Designing a minibinder against lipoprotein LppC

The target was lipoprotein LppC from Fundidesulfovibrio.

Target sequence: MKGFARAAFLAALFLFLAGAEARASALSVSSPAFKDGERMPRQSGCEGGDRSPPLQVVGVPGEAKSLAILMTEQDSPRGQQPLWIAYNLAPTYISIAENQPRTRQLKGGGMQIALGNAKPGYTGPCPPAGVTRRYLIEVFALDSLLDLPENATKQDFLLAVEGHILVRGWITGRYKK

Starting binder: MKYSEKEVKEFVAFYLKVLKRNKKAQELFKLTEGVTTAEEYKEFLKENPEYKKHMTNLLNEFLSKLAREQ

Backbone model:
């Protein structure tokens, strides 16, 4: 039969043989600038200069080789639009400063993707005037470094992290223009 | 901790989607060629820690996704 049936069989066996110790553990992600589910500061959005918010990360496993960040706009009719992808951050960089520079490389070793035709790094929330949207900031603790081109897509990033995520966490902010 | 029949079916579906799109997962799956029994797979897992780690990470990703959607 095709490898699909064998893959299904082995995946089910994996749960039986090795899955007993799996954990639904998560990173704890918070921000000194806003509480989970609450308004992001105006300086983080397009009206205030697109300043990335500060992040605090707790629960990074000792075997982690890097951290990565993905911020997406939820509630968009075009789907979940990426606004920020950073990766290869040091696993010890658990207090991530506000207003990360808009550069391909970060001091201390991280990399940022140029989404669309923009500069690398953080692009702030900019919903239609009077509309509140939600912004999900995910942080990943990875078991490897990633190798991505400057113009990688969200899909390229998601494929690169798949199978390398030790734990992840998130914080959600709201923003209204 | 044992997994329900529903969880097994859902993880299997999740893994098969990963295999359709992810080259690293495909490469690691190729290493299982010739493994057809539970005892062979048990030994394979011991001898192929990169494969086991990748599968463990995928399982944790799946469980995290389930928890988020509850």
């Amino acid at each position: 039969m095709k490898g699909f049936a064998r893959a299904a069989f082995l995946a089910a066996l994996f749960l039986f043989l090795a899955g007993a110790e799996a954990r639904a553990s998560a990173l704890s992600v918070s921000s000194p600038a806003f509480k989970d589910g609450e308004r992001m500061p105006r300086q983080s959005g397009c009206e205030g200069g697109d300043r990335s918010p500060p992040l605090q990360v707790v629960g990074v496993p000792g075997e982690a080789k890097s951290l990565a960040i993905l911020m997406t706009e939820q509630d968009s009719p075009r789907g979940q639009q990426p606004l920020w992808i950073a990766y290869n951050l040091a696993p010890t960089y658990i207090s991530i400063a506000e207003n990360q520079p808009r550069t391909r490389q970060l001091k201390g070793g991280g990399m940022q993707i140029a989404l669309g035709n923009a500069k690398p790094g953080y692009t702030g929330p900019c919903p239609p005037a009077g509309v509140t949207r939600r912004y999900l900031i995910e942080v990943f603790a990875l078991d490897s470094l990633l190798d991505l081109p400057e113009n990688a897509t969200k899909q390229d990033f998601l494929l690169a992290v798949e199978g390398h995520i030790l734990v992840r966490g998130w914080i959600t902010g709201r923003y209204k223009k | 901790m044992k997994y329900s029949e529903k969880e097994v079916k859902e993880f299997v579906a999740f893994y098969l989607k990963v295999l359709k799109r992810n080259k690293k997962a495909q490469e690691l799956f190729k290493l299982t060629e010739g493994v057809t029994t539970a005892e062979e797979y048990k030994e394979f897992l011991k001898e192929n820690p990169e494969y086991k780690k990748h599968m463990t990470n995928l399982l944790n990703e799946f469980l995290s996704k389930l928890a988020r959607e509850q």

Every structure and outcome described here was predicted by computation, not measured.

1. The first mutant changed the binder's tyrosine 3 to tryptophan, histidine 54 to isoleucine and glutamate 61 to lysine. Loop residue Tyr3 had touched target Leu15 and Gly19, while the two helix 4 residues met target Gly163 and Ile165. The mutant scored below the starting design. Trp3 reached target Arg23 and Lys61 paired with target Glu162, but Ile54 lost contact and binder Leu16 lost some packing, perhaps outweighing those gains.

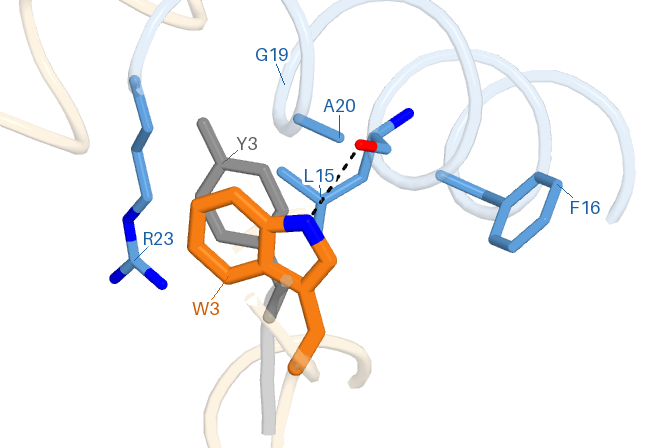
Tyrosine 3 to tryptophan near target Leu15, Gly19 and Arg23, with the old side chain gray (overlaid on the new pose), the new orange and the target blue. In every panel, a dashed line is a polar contact in that particular model; the description keeps to bonds found in a majority of the models.

2. Next came valine 18 to asparagine and arginine 21 to histidine in helix 1, with lysine 53 to tyrosine in helix 4. Val18 had touched target Glu162, while Arg21 and Lys53 formed salt bridges to target Glu162 and Asp143. Predicted binding was far weaker. No reliable pose emerged, possibly because two charge pairs were removed together.

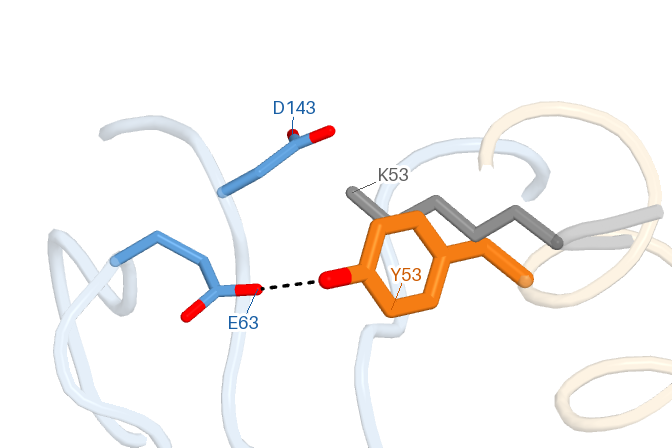
Lysine 53 to tyrosine near target Glu63 and Asp143.

3. This mutant combined phenylalanine 29 to valine, lysine 42 to isoleucine and serine 64 to lysine. Phe29, in helix 2, had covered target Arg6 and Ala7; the others grazed target Leu17 and Arg168. It was predicted to bind worse. Ile42 and Lys64 gained packing, but the smaller Val29 no longer reached target Arg6, a plausible cost.

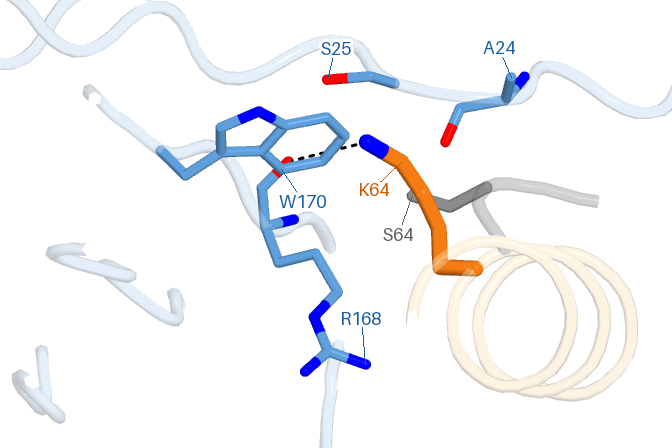
Serine 64 to lysine near target Ser25 and Arg168.

4. The replacements were tyrosine 3 to phenylalanine, alanine 38 to proline and arginine 68 to alanine. Tyr3 had hydrogen-bonded to the target's Gly19 backbone, Ala38 in helix 3 touched target Leu13, and loop residue Arg68 met target Leu136, Glu138 and Trp170. Predicted binding was essentially unchanged. Phe3 and Pro38 kept their packing while Ala68 made none, suggesting that the hydroxyl and the arginine were dispensable.

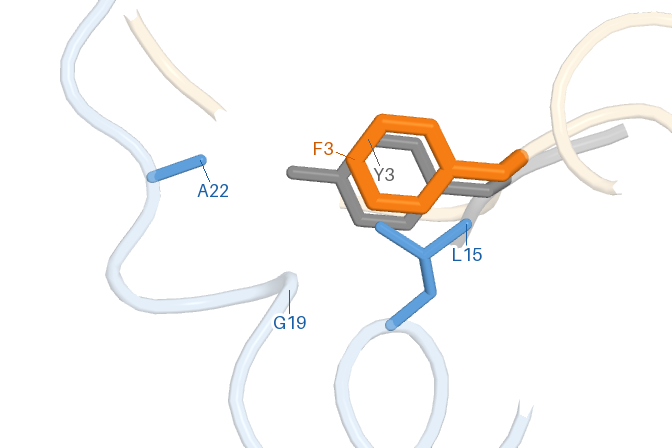
Tyrosine 3 to phenylalanine near target Leu15 and Gly19.

5. Tyrosine 3 to isoleucine accompanied lysine 52 to glutamine and glutamate 61 to arginine. Tyr3 had rested on target Leu15 and Gly19, Lys52 grazed target Phe14 and Ala18, and Glu61 met target Ile165. The mutant scored far below the parent sequence. Without a dependable pose, the cause remained unclear.

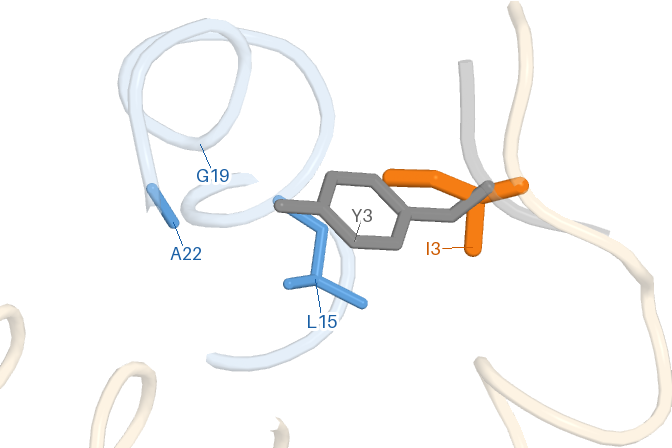
Tyrosine 3 to isoleucine, overlaid on the parent pose near target Leu15 and Gly19.

6. In helix 3, tyrosine 41 to arginine and leucine 45 to serine joined helix 4's glutamate 61 to aspartate. The first two had covered target Leu10, Leu13, Phe14 and Leu17. The replacements were predicted to destabilize the complex. Asp61 paired with target Arg168, but Arg41 lost the hydrogen bond to the target's Leu10 backbone and Ser45 lost contact. Polar side chains probably suited this hydrophobic helix poorly.

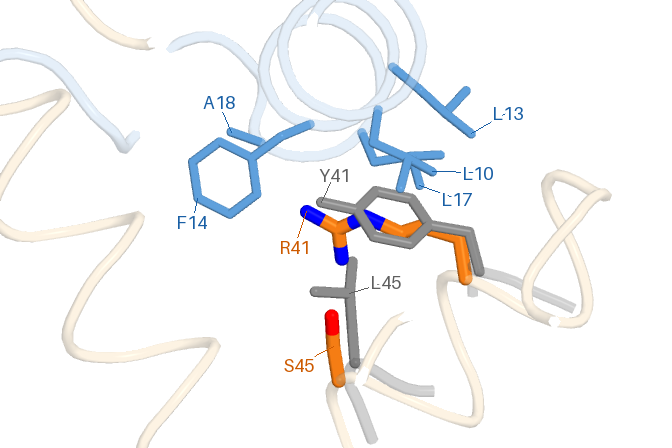
Tyrosine 41 to arginine and leucine 45 to serine near target Leu10, Leu13, Phe14 and Leu17.

7. Two loop replacements, glutamate 33 to tyrosine and valine 35 to phenylalanine, came with lysine 42 to glutamine. Between them, the old residues had only brushed target Arg6, Leu10 and Leu17. The mutant was predicted to bind far worse. It could not be placed reliably, which such light contacts did not explain.

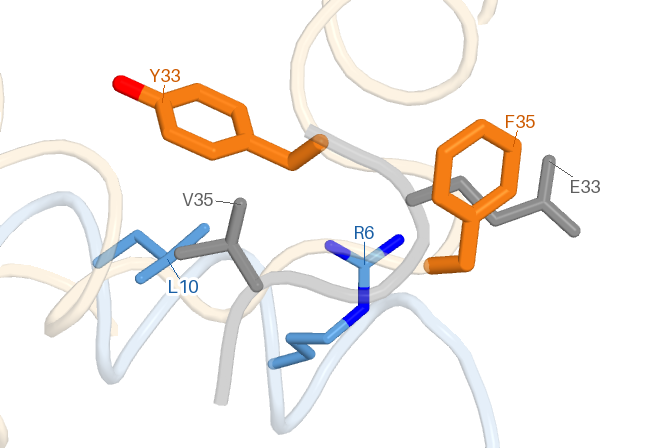
Valine 35 to phenylalanine and glutamate 33 to tyrosine, overlaid on the parent pose near target Arg6 and Leu10.

8. Leucine 16 to glutamate was combined with phenylalanine 29 to leucine and alanine 38 to proline. Leu16, in helix 1, had touched target Phe4, Ala7 and Ala8; the others met target Arg6, Ala7 and Leu13. The mutant scored about level with the parent sequence and was not kept. Glu16 and Leu29 lost packing, but binder Tyr15 and Leu19 reached target Ala7 and Phe4, perhaps compensating.

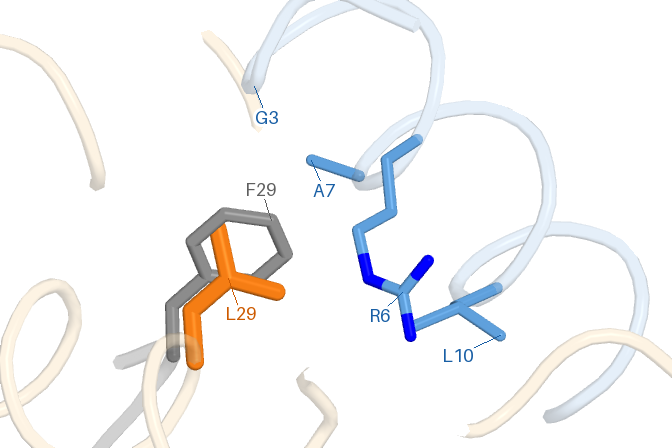
Phenylalanine 29 to leucine near target Arg6 and Ala7.

9. Lysine 24 to tyrosine, in helix 2, joined alanine 38 to proline and arginine 68 to alanine. Lys24 had grazed target His164, Ala38 touched target Leu13, and Arg68 lay on the target's strands. The mutant was predicted to bind better and became the parent sequence. Tyr24 packed against target His164, Pro38 added target Phe9, and Ala68 lost contact. Mutant 4 had shared the last two replacements without benefit, making the new aromatic ring the likeliest contributor, though it was never tested alone.

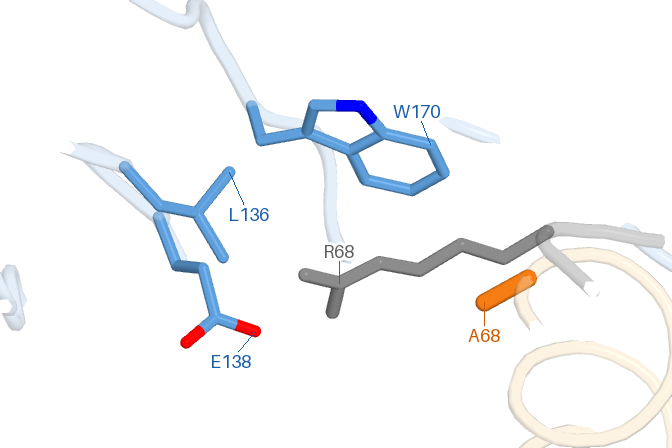
Arginine 68 to alanine near target Leu136, Glu138 and Trp170.

10. This mutant carried phenylalanine 29 to valine, threonine 37 to serine and asparagine 60 to isoleucine. Phe29 had covered target Arg6 and Ala7, loop residue Thr37 made no lasting contact, and Asn60 in helix 4 hydrogen-bonded to the target's Arg23 backbone. It scored far below the parent sequence. Val29 kept only target Ala7, and Ile60 traded the hydrogen bond for packing against target Ala22; either could have contributed.

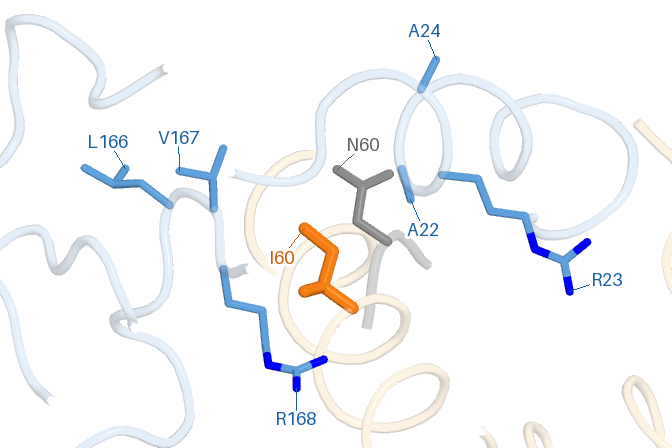
Asparagine 60 to isoleucine near target Ala22 and Arg23.

11. Next were tyrosine 3 to phenylalanine, lysine 53 to asparagine and alanine 68 to tryptophan. Tyr3 had touched target Leu15 and Gly19, Lys53 paired with target Asp143, and Ala68 had no regular partner. The replacements were predicted to stabilize the complex, and all three were carried forward. Phe3 kept its packing, Asn53 lost contact, and Trp68 spread across target Leu136, Glu138, Arg168 and Trp170. Its broad ring plausibly suited these strands, although binder Phe14 and Lys17 also gained contact with target Glu162.

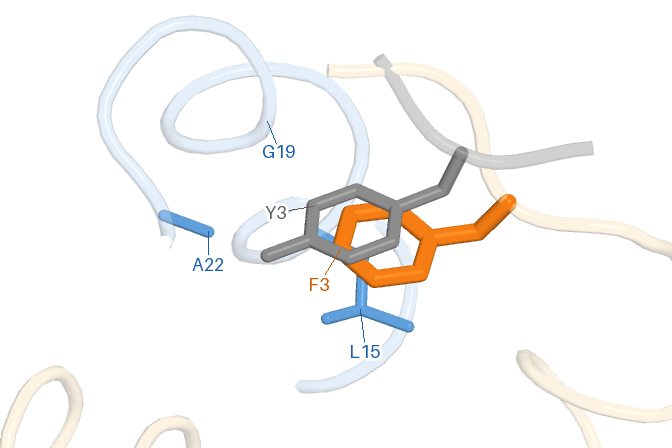
Tyrosine 3 to phenylalanine near target Leu15, Gly19 and Ala22.

12. Leucine 31 to lysine, in helix 2, accompanied asparagine 53 to lysine and asparagine 60 to isoleucine. Only Asn60 had touched the target, lightly at Arg23. The mutant was predicted to bind far more weakly. Lys53 regained its salt bridge to target Asp143, Ile60 met target Leu166, and Lys31 stayed out of contact. A second large loss involving Ile60 suggested that this branched, nonpolar residue fitted poorly.

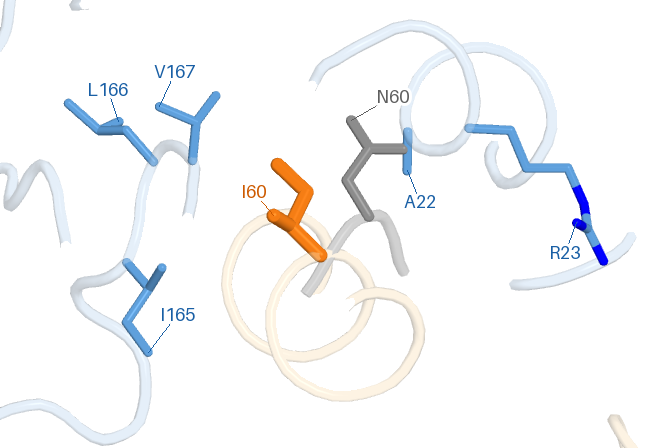
Asparagine 60 to isoleucine near target Arg23 and Leu166.

13. The replacements were lysine 17 to glutamate, phenylalanine 29 to valine and asparagine 53 to lysine. Lys17, in helix 1, had paired with target Glu162, Phe29 covered target Arg6 and Ala7, and Asn53 was free. Predicted binding was much worse. Lys53 touched target Asp143, but Val29 again lost target Arg6, and Glu17 disengaged, probably repelled by the target's glutamate.

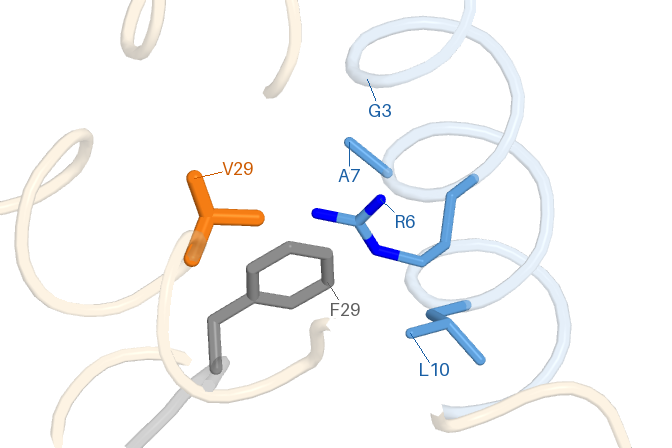
Phenylalanine 29 to valine near target Arg6 and Ala7.

14. Valine 8 to phenylalanine and valine 18 to tyrosine, both in helix 1, came with histidine 54 to methionine. Val8 had touched target Ala12 and Leu15, Val18 met target Gly163, and His54 grazed target Asp143 and Gly163. The mutant scored far below the parent sequence. The binder shifted: Phe8 added target Phe16, while Tyr18 and Met54 lost contact. The larger rings may not have fitted where the valines had sat.

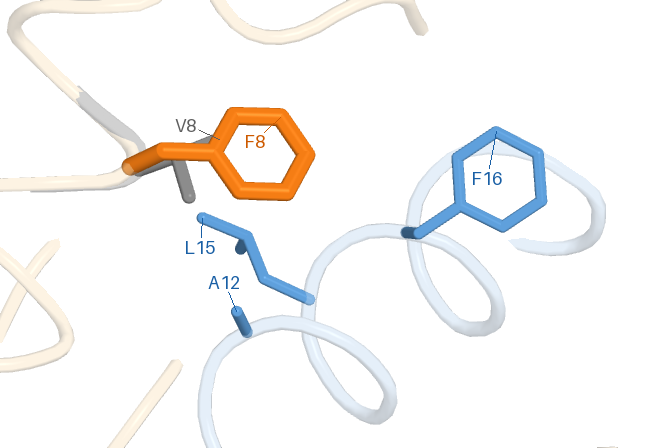
Valine 8 to phenylalanine near target Ala12, Leu15 and Phe16, with the old binder overlaid on the new pose.

15. This mutant combined tyrosine 41 to phenylalanine, leucine 59 to isoleucine and glutamate 61 to alanine. Tyr41 had hydrogen-bonded to the target backbone at Leu10, and Glu61 now did so at Gly163, His164 and Ile165; Leu59 touched target Phe14, Leu15 and Ala22. The changes were predicted to destabilize the complex greatly. No trustworthy pose remained, possibly because neither phenylalanine nor alanine could supply those hydrogen bonds.

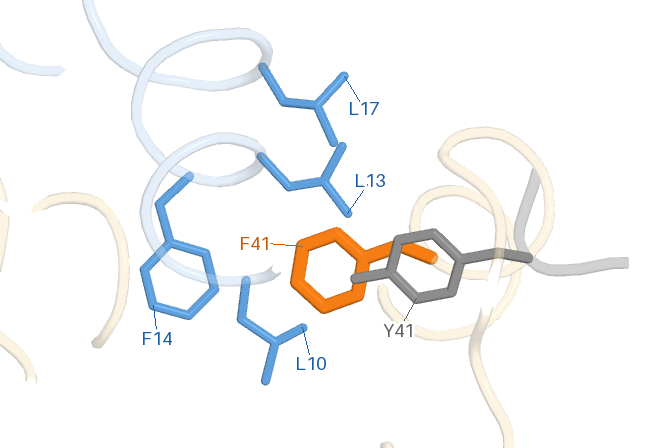
Tyrosine 41 to phenylalanine near target Leu10, Leu13, Phe14 and Leu17.

16. Phenylalanine 11 to leucine joined tyrosine 41 to tryptophan and leucine 59 to methionine. All three had gripped the target's hydrophobic helix, Phe11 at Ala11 and Leu15. The mutant was predicted to bind far more weakly. Its placement was uncertain, suggesting that this surface required particular shapes as well as hydrophobicity.

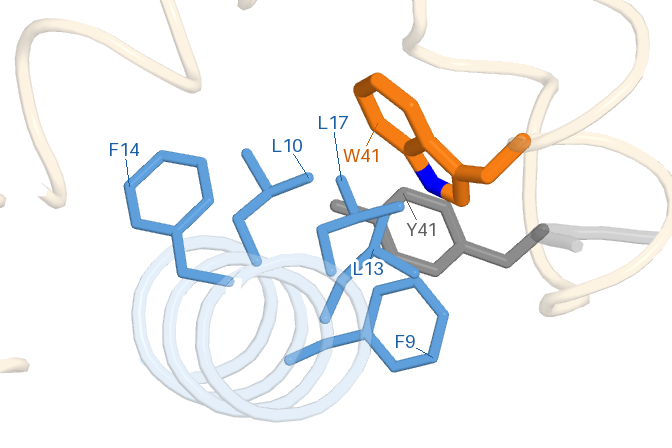
Tyrosine 41 to tryptophan near target Leu10, Leu13, Phe14 and Leu17.

17. Lysine 17 to glutamate came with lysine 23 to serine and tryptophan 68 to alanine. Lys17 had paired with target Glu162, Lys23 in helix 2 was free, and Trp68 covered the target's strands. The mutant scored far below the parent sequence. Glu17 and Ala68 made no lasting contact, and the binder moved, bringing Ser23 near target Arg174. Losing two anchors together probably allowed the shift.

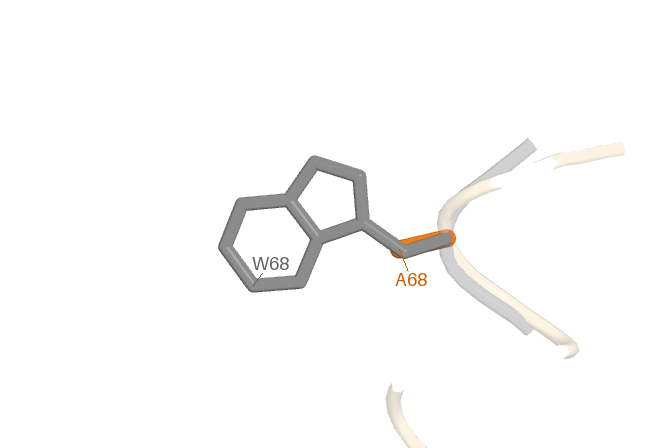
Tryptophan 68 to alanine, with the old binder overlaid on the new pose.

Mutant 11 was the best design overall and was predicted to bind more tightly than the start. It carried Phe3, Tyr24, Pro38, Asn53 and Trp68.

Final binder: MKFSEKEVKEFVAFYLKVLKRNKYAQELFKLTEGVTTPEEYKEFLKENPEYKNHMTNLLNEFLSKLAWEQ

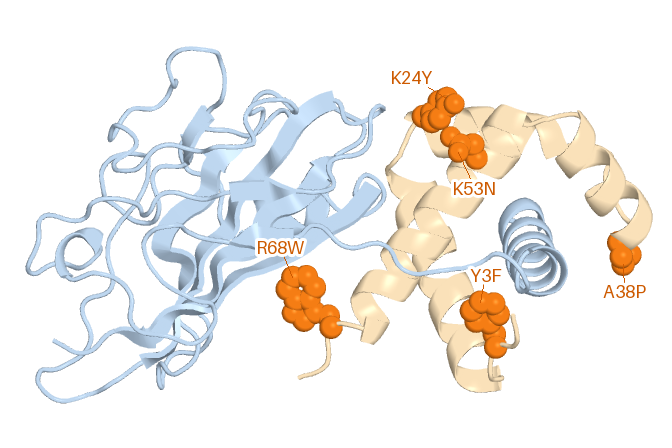
The final complex, with the target pale blue, the binder pale orange and the replaced side chains as orange spheres.

The predictions favored a close hydrophobic fit around the target helix from Phe4 to Leu17. The binder supplied it through compact Val8 and Val12, aromatic Phe11 and Phe29, aliphatic Leu45 and Leu59, and Tyr41 with its hydrogen bond to the backbone. Around target Glu162 to Ile165, they favored positive side chains at binder positions 17 and 21, a hydrogen-bonding glutamate at 61 and probably tyrosine at 24. A broad aromatic at binder position 68 appeared to suit the target's strands.

Since replacements always came in groups, the warnings for single binder positions remained inferences. The predictions argued against valine at 29, isoleucine at 60, negative charge at 17, bulky rings at 8 and 18, and any of the tested replacements of Tyr41 or Glu61.